Biochemist: The target is an acyl-CoA dehydrogenase from Actinomycetes: MDFKPNQSGLDRLFTTIAAEVESVDELLRGEYAGRAPEEIVAPAARAFEAIGIESLSEEWIVDYARAVSADEPFSINLG

The starting antibody Fv is: VH: QVQLQESGAELVRPGASVKLSCKASGYTFPIASFNWVKQRPGQGLEWIGNIITTNGVTNYNQKFKDKATLTVDKSSNTAYIQLSSPTSEDSAVYYCTRIDPSGEYWGQGTTLTVSA VL: DIQLTQSPALMSASPGEKVTMTCSASSSSYWLYWYQQKPRSSPKPWIYLVSKLESGVPARFSGSGSGTSYSLTISSMEAEDAATYYCQQSGFGLKTFGGGTKLELK

Backbone model:
Amino acid sequence: MDFKPNQSGLDRLFTTIAAEVESVDELLRGEYAGRAPEEIVAPAARAFEAIGIESLSEEWIVDYARAVSADEPFSINLG
Amino acid sequence: QVQLQESGAELVRPGASVKLSCKASGYTFPIASFNWVKQRPGQGLEWIGNIITTNGVTNYNQKFKDKATLTVDKSSNTAYIQLSSPTSEDSAVYYCTRIDPSGEYWGQGTTLTVSA
Amino acid sequence: DIQLTQSPALMSASPGEKVTMTCSASSSSYWLYWYQQKPRSSPKPWIYLVSKLESGVPARFSGSGSGTSYSLTISSMEAEDAATYYCQQSGFGLKTFGGGTKLELK
Repeated sequence: MDFKPNQSGLDRLFTTIAAEVESVDELLRGEYAGRAPEEIVAPAARAFEAIGIESLSEEWIVDYARAVSADEPFSINLG
Repeated sequence: QVQLQESGAELVRPGASVKLSCKASGYTFPIASFNWVKQRPGQGLEWIGNIITTNGVTNYNQKFKDKATLTVDKSSNTAYIQLSSPTSEDSAVYYCTRIDPSGEYWGQGTTLTVSA
Repeated sequence: DIQLTQSPALMSASPGEKVTMTCSASSSSYWLYWYQQKPRSSPKPWIYLVSKLESGVPARFSGSGSGTSYSLTISSMEAEDAATYYCQQSGFGLKTFGGGTKLELK
């Protein structure tokens, strides 16, 4: 039986995390775009926490909330 | 606003598997996690684990890895915890919590008593 | 693994006194939360992201800290503040509660 390397479990994990992050971003923009950034900080923090992302700084969340408020692109780098 | 309805108090014999439920109602976001927290009488809080609603991924406190199994039914917004082989150490109040963009919500707790 | 040590386990305060309790983490903080629990009631979210008050929490409460050392402060004790307070920290998908500080009205 010949075994070739398949896509690693790490590759599947990163793909899953990216899809969850994209879903969070889409949800937050659909619900909160146009609201004041200070109204978005807590919802955004809780949304990322709900998918297991718990190490984002407050500064990062605030910058993200501004982007959601303005419905502008934001680079999401999970390290 | 979200409301959590936990199942009623349970009295079980040692070894008899038990399954507790927690139904979320009201305005609910599709992206959330459910957490379960144990509190024995007169003692502090212990986090058991959580489950992410969108994909069913679970995280467990190592202490409960062989004790608890978490599941979720997305269509009914209901989370479950199944406790295997209960002993008197499992007698406690079990809280369900839900975290979503709108807030962090706690149920009223379900008391489990494991008789001798 | 995250370990949280709360101090003191038990304290008392008279109305009007300043109250400070601490939560020490075994590693640098991720997100730190505080919960208030009264007898026969479920815990209530109280402070999130170290220092941000949940809706409805009186302004006399504050949270602070960084690294491995955090505190909850009540600027002026009121009777309804008598409760047990828990800190909680998350990391790598795992959550841990501290042992709690029971605050009694003197």

Structural biologist: All structures and effects here are computed predictions, with no binding measurements behind them.

Biochemist: Numbering each chain sequentially, with H: for heavy, L: for light and no prefix for the target, what does L:K52R do?

Structural biologist: It is predicted to stabilize the complex and becomes the current lead. The lysine in CDR-L2 forms a salt bridge with E58. Arginine keeps that, adds another with E38 and rests against V41. Its longer reach and broad charged group probably help it span the acidic side chains.

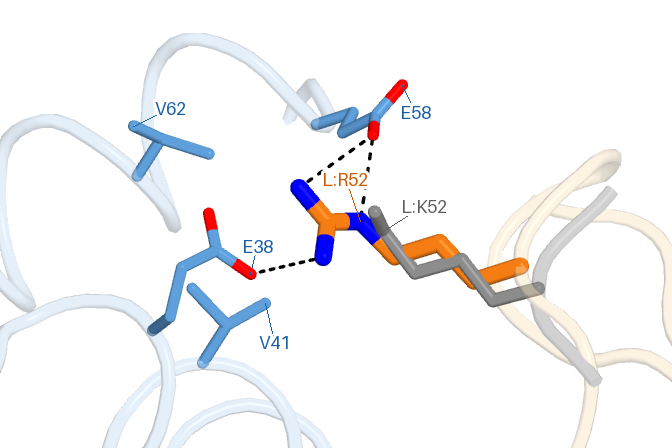
L:K52R, with the old side chain in gray, the new one in orange, and target residues E38, V41 and E58 in blue. Here and below, any dashes link polar atoms that lie close in one sampled model; the text follows the consensus of the predictions, so the two can differ.

Biochemist: What about H:I31L, H:S102R and L:Y33I together?

Structural biologist: This variant is predicted to be neutral, so the current lead stays. In CDR-H1, H:I31 lies against S23, V24 and L27, whereas leucine meets V24 and I51. In CDR-H3, H:S102 only grazes R46, while arginine makes a backbone hydrogen bond to it and a salt bridge with E31. Either residue at L:33 just brushes E49. Gains and losses may cancel.

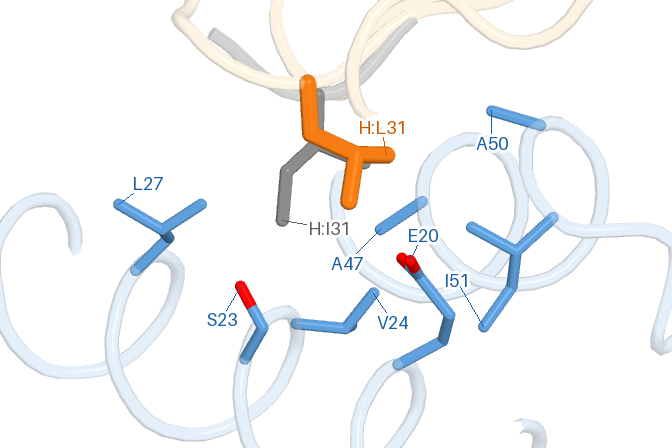
H:I31L, shown with target residues S23, V24, L27 and I51.

Biochemist: And H:T54N, H:S102L and L:G91K?

Structural biologist: The modelled interface deteriorates sharply, and the swaps are dropped. Before and after, contact is marginal: H:54 in CDR-H2 with E20, H:102 with R46, and L:91 in CDR-L3 with E54. The leucine also skims Y32. These contacts don't explain so large a loss.

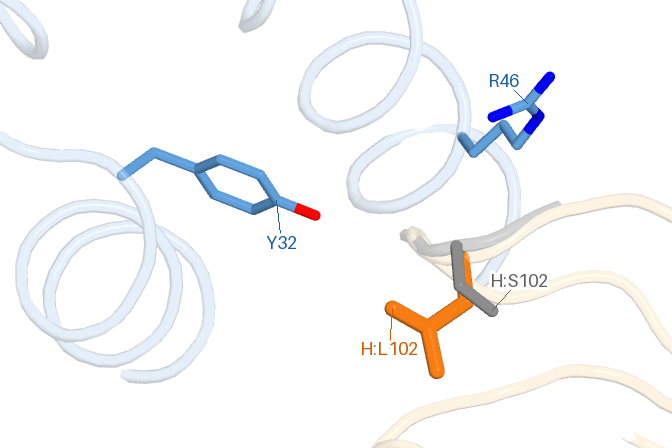
H:S102L beside target residues Y32 and R46.

Biochemist: How does H:I31L fare with L:W31N and L:Y48I?

Structural biologist: Predicted stability is about unchanged, and the current lead stands. L:W31 in CDR-L1 contacts E54, L56 and I61 and hydrogen-bonds to the L56 backbone, while the smaller asparagine hardly reaches the target. H:L31 moves from the S23 patch to A50 and I51, and framework position L:48 touches A42 either way. It is unclear why giving up the tryptophan contacts costs so little overall.

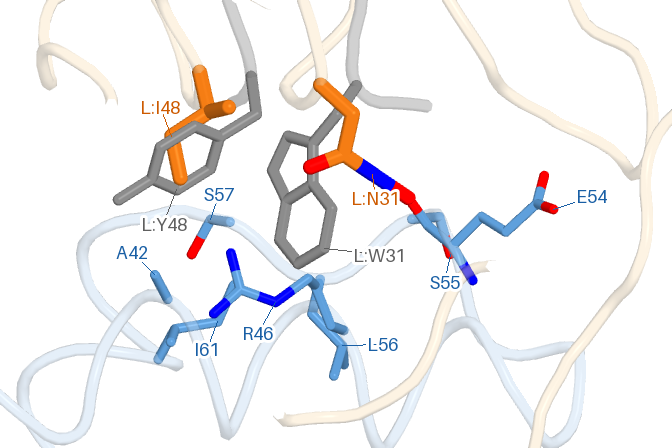
L:W31N and L:Y48I, with target residues A42, E54, L56 and I61.

Biochemist: What happens with L:W31F, L:S90A and L:G91L?

Structural biologist: The modelled interface improves, making this the current lead. Phenylalanine gives up L56, keeps E54 and I61, and adds A45 and E49. In CDR-L3, alanine sits against E54 as serine does, and leucine reaches S55 where glycine only skims E54. Elsewhere, L:Y30 gains E58 and I61, while the salt bridges from L:R52 to E58 and L:K95 to E54 disappear. Better nonpolar packing may outweigh those losses, though no single swap can take the credit.

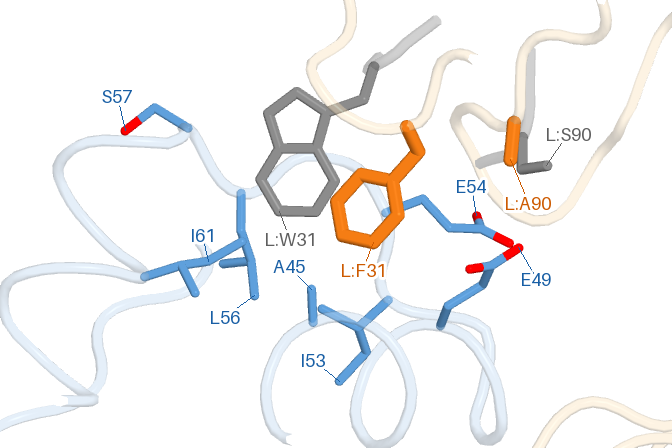
L:W31F and L:S90A, with target residues A45, E49, E54, L56 and I61.

Biochemist: What of H:S33L, H:I52V and L:Y30R?

Structural biologist: They are predicted to be strongly deleterious and are left behind. In the current lead, H:S33 in CDR-H1 meets A50, H:I52 in CDR-H2 meets I51, and L:Y30 in CDR-L1 lies across E58 and I61. The variant cannot be placed reliably on the target, so I can't say what replaces those contacts or which swap is responsible.

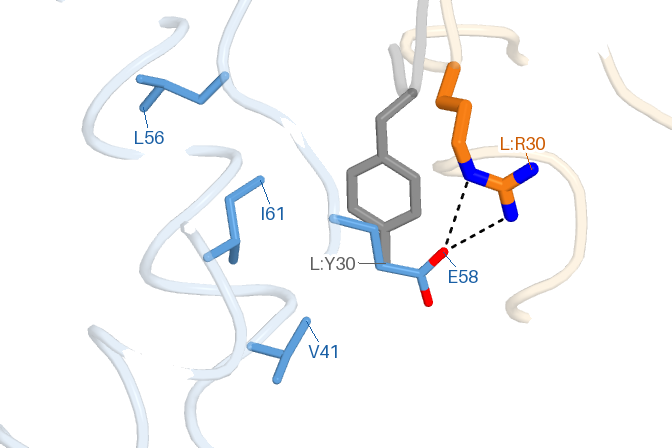
L:Y30R, shown with target residues V41, L56, E58 and I61.

Biochemist: How about H:S102Q, L:R52I and L:G93H?

Structural biologist: That combination is predicted to destabilize the complex, so it isn't kept. Glutamine loses the backbone hydrogen bond between H:S102 and R46, and isoleucine makes only faint contact with V41, where arginine sits closely. In CDR-L3, histidine retains glycine's backbone bond to E54 and adds a hydrogen bond to the G52 backbone, which apparently doesn't compensate.

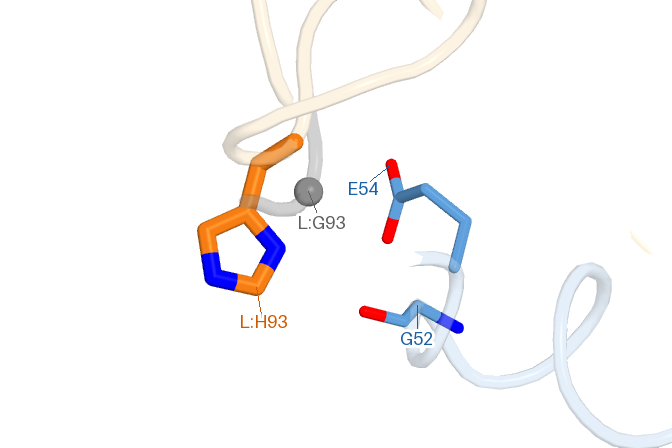
L:G93H beside target residues G52 and E54.

Biochemist: And L:Y30F alone?

Structural biologist: The swap is predicted to be neutral, and tyrosine stays. Both rings lie against E58 and I61, suggesting that the hydroxyl contributes little here.

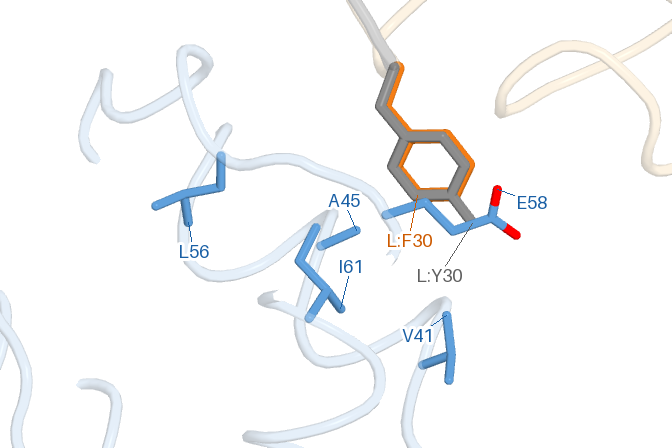
L:Y30F, with target residues including E58 and I61.

Biochemist: What do H:I52V, H:D100L and L:F31L do?

Structural biologist: They are predicted to destabilize the complex greatly and are discarded. The shorter valine loses I51 and just brushes A50. Leucine at L:31 holds E49 and E54 but lacks the ring's contacts with A45 and I61. Position H:100 in CDR-H3 remains at the fringe of R46, while its neighbour H:P101 loses A47. Thinner hydrophobic packing across both chains is a plausible cause.

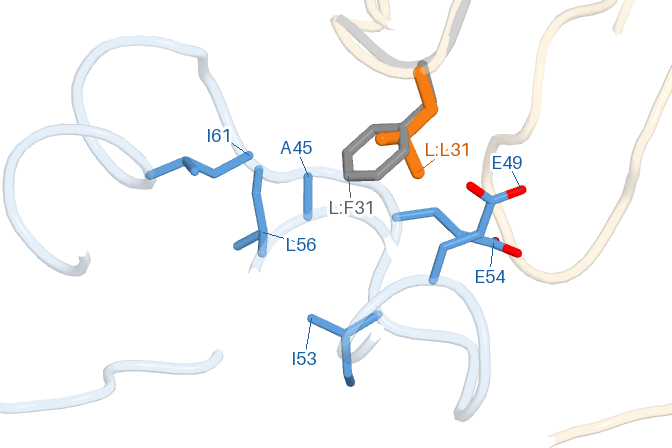
L:F31L among target residues A45, E49, E54 and I61.

Biochemist: What does L:G93A do by itself?

Structural biologist: The modelled interface holds steady, so glycine remains. Alanine preserves the backbone hydrogen bond to E54 and adds contact with G52. There seems to be room for a methyl group, but little reward for it.

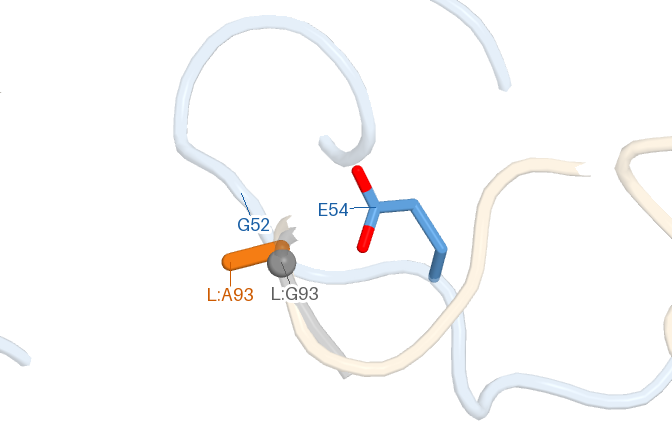
L:G93A, shown with target residues G52 and E54.

Biochemist: And the variant with H:N55Y, L:L49K and L:K95R?

Structural biologist: It is predicted to be highly deleterious and is set aside. In the current lead, H:N55 in CDR-H2 hydrogen-bonds to E20, L:L49 in CDR-L2 covers A42 and A45, and L:K95 in CDR-L3 forms a salt bridge with E49. A charged lysine could be costly against those alanines, but that is conjecture, since the variant has no trustworthy modelled arrangement.

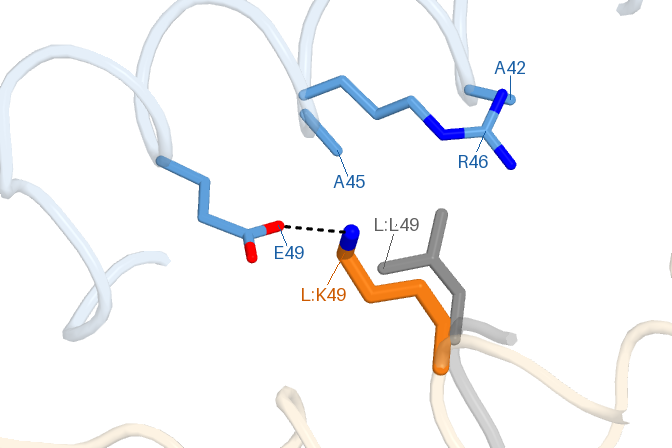
L:L49K, with target residues A42, A45, R46 and E49.

Biochemist: How do H:P30D, H:T54E and L:A90L fare?

Structural biologist: The modelled interface deteriorates severely, and none is kept. Aspartate in CDR-H1 loses proline's contact with L27. Glutamate loses threonine's hydrogen bond to E20 and may repel that acidic side chain. Leucine touches E49 as well as alanine's partner E54. Meanwhile, H:I31 slides from S23 and V24 to A47 and A50, and H:S33 loses A50, so the damage may be spread over several sites.

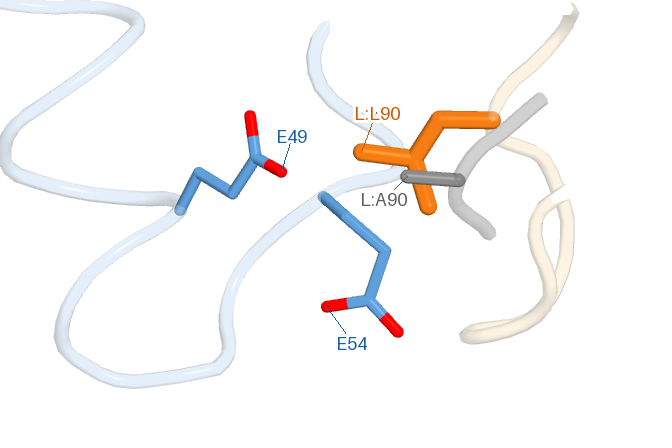
L:A90L beside target residues E49 and E54.

Biochemist: What about L:S29Q, L:Y33M and L:R52H?

Structural biologist: Together they are predicted to be neutral, leaving the current lead in place. In CDR-L1, glutamine loses serine's faint touch on E54, and methionine gives up tyrosine's hydrogen bond and close contact with E49. Histidine trades arginine's V41 contact for a hydrogen bond to E58. That, along with a new backbone bond from L:F92 to E54, may offset the losses.

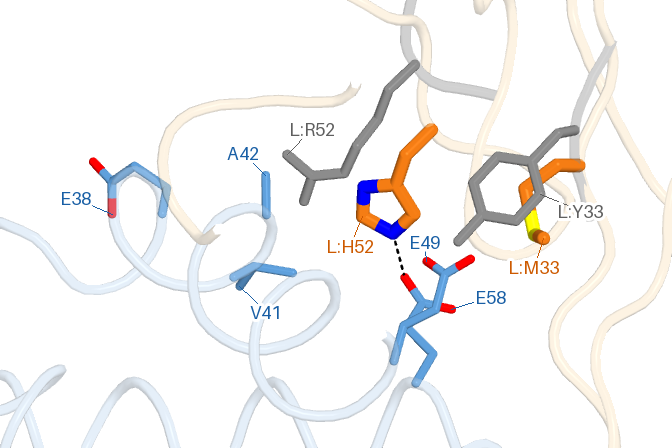
L:R52H and L:Y33M, with target residues V41, E49 and E58.

Biochemist: And L:F31Y on its own?

Structural biologist: Predicted stability hardly moves, so phenylalanine stays. Tyrosine keeps the contacts with A45, E49, E54 and I61 and adds a hydrogen bond to the A45 backbone. That bond may only repay the cost of removing water from the hydroxyl.

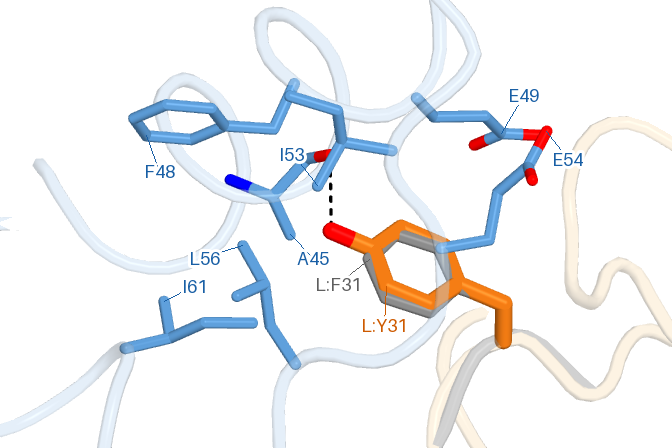
L:F31Y among target residues A45, E49, E54 and I61.

Biochemist: What comes of H:I31P, H:I52Q and L:Y33F?

Structural biologist: The variant is predicted to be neutral and isn't adopted. Proline keeps L27 but exchanges S23 and V24 for A47. Glutamine stays against I51 and adds a hydrogen bond to its backbone, while phenylalanine touches E49 without tyrosine's hydrogen bond. Elsewhere, H:T54 loses its bond to E20 and L:F92 gains one to E54. It looks like an even trade.

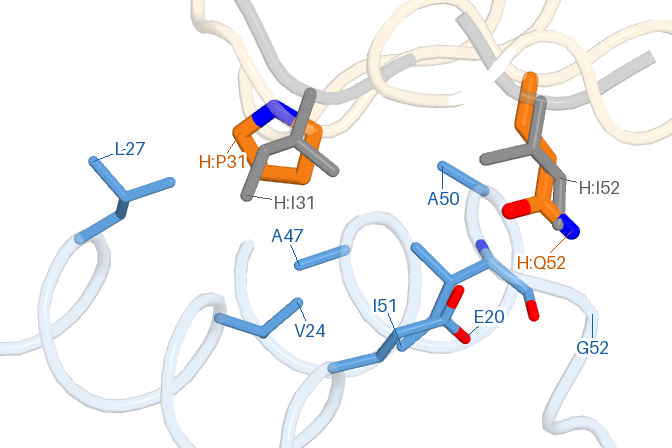
H:I31P and H:I52Q, with target residues V24, L27, A47 and I51.

Biochemist: How about L:S29L, L:L49F and L:E54N?

Structural biologist: These are predicted to destabilize the complex substantially, so the current lead holds. Positions L:29 and L:54, the latter in CDR-L2, lose their slight contacts with E54 and R46, respectively. Phenylalanine keeps A45 but leaves A42 for V41 and I61. The whole binder shifts, and L:Y30 loses E58 and I61. The bulkier ring may be displacing that tyrosine, though its effect isn't isolated.

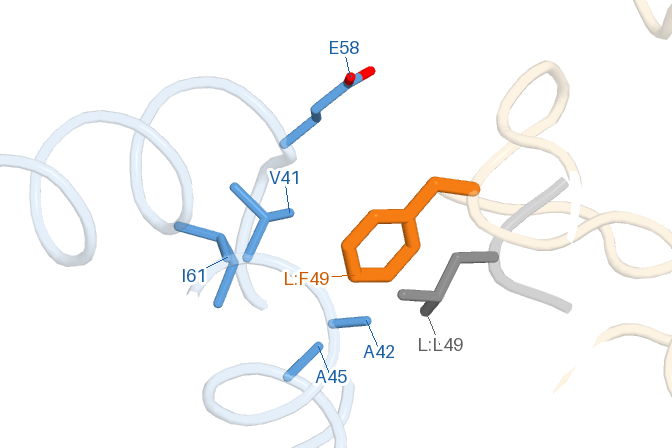
L:L49F, shown with target residues V41, A42, A45 and I61.

Biochemist: What happens with H:P30T, H:S33K and L:K95S?

Structural biologist: The combination is predicted to be beneficial and becomes the current lead. Where H:S33 meets only A50, lysine also lies along E49, hydrogen-bonds to its backbone and forms a salt bridge with E54. Threonine loses proline's L27 contact, and serine loses the L:K95 salt bridge to E49. Hydrogen bonds also appear from H:Y27 to E31 and from the L:F92 backbone to E54. A positive charge may serve this acidic patch better from the heavy chain, but the swaps can't be credited separately.

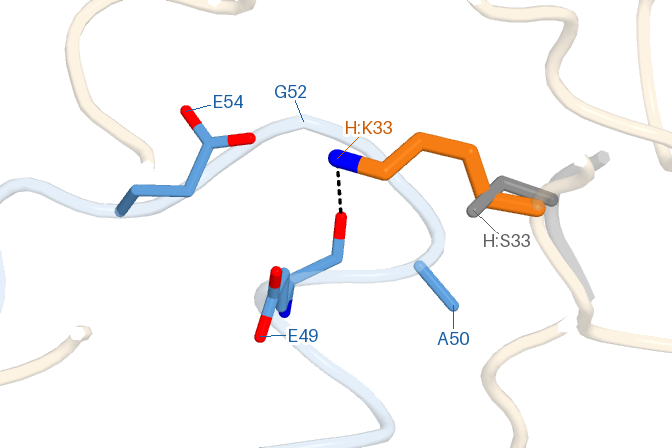
H:S33K, with target residues E49, A50, G52 and E54.

Biochemist: Which design is best overall?

Structural biologist: That one, whose modelled interface improves greatly on the start. It carries H:P30T, H:S33K, L:W31F, L:K52R, L:S90A, L:G91L and L:K95S: VH: QVQLQESGAELVRPGASVKLSCKASGYTFTIAKFNWVKQRPGQGLEWIGNIITTNGVTNYNQKFKDKATLTVDKSSNTAYIQLSSPTSEDSAVYYCTRIDPSGEYWGQGTTLTVSA VL: DIQLTQSPALMSASPGEKVTMTCSASSSSYFLYWYQQKPRSSPKPWIYLVSRLESGVPARFSGSGSGTSYSLTISSMEAEDAATYYCQQALFGLSTFGGGTKLELK

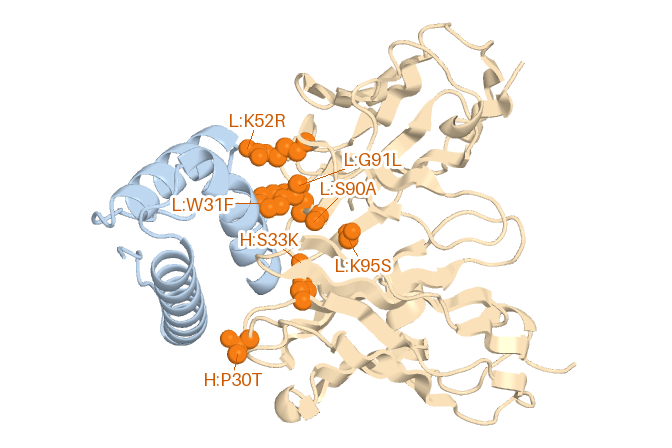
The whole final complex, with the target in pale blue, the binder in pale orange and side chains that differ from the start as orange spheres.

Biochemist: So what does this target want from a binder?

Structural biologist: The predictions favor nonpolar contact along its helices, with polar partners for its glutamates. On the heavy chain, H:F29, H:I31 and H:P101 gather around L27, H:I52 covers I51, and H:I99 meets R46 and E49. H:Y27 and H:T54 supply hydrogen bonds to E31 and E20. On the light chain, the favored arrangement has rings at L:30 and L:31, where phenylalanine and tyrosine do about equally well, leucine at L:49 and L:91, and a small residue at L:90.

For the acidic patch at E49 and E54, the predictions favor lysine at H:33 together with serine at L:95, supported by backbone bonds from L:F92 and L:G93. Arginine over lysine at L:52 is the only gain isolated to one swap, although its salt bridges don't persist. H:31 and L:33 appear tolerant, and an extra hydrogen bond need not help.

The predictions disfavor combinations that shorten H:I52 to valine, put an acid beside E20, place charge or a bulky ring at L:49, or replace the ring at L:30 with arginine. Each of those warnings comes from swaps made in groups, so it applies less certainly to any swap alone.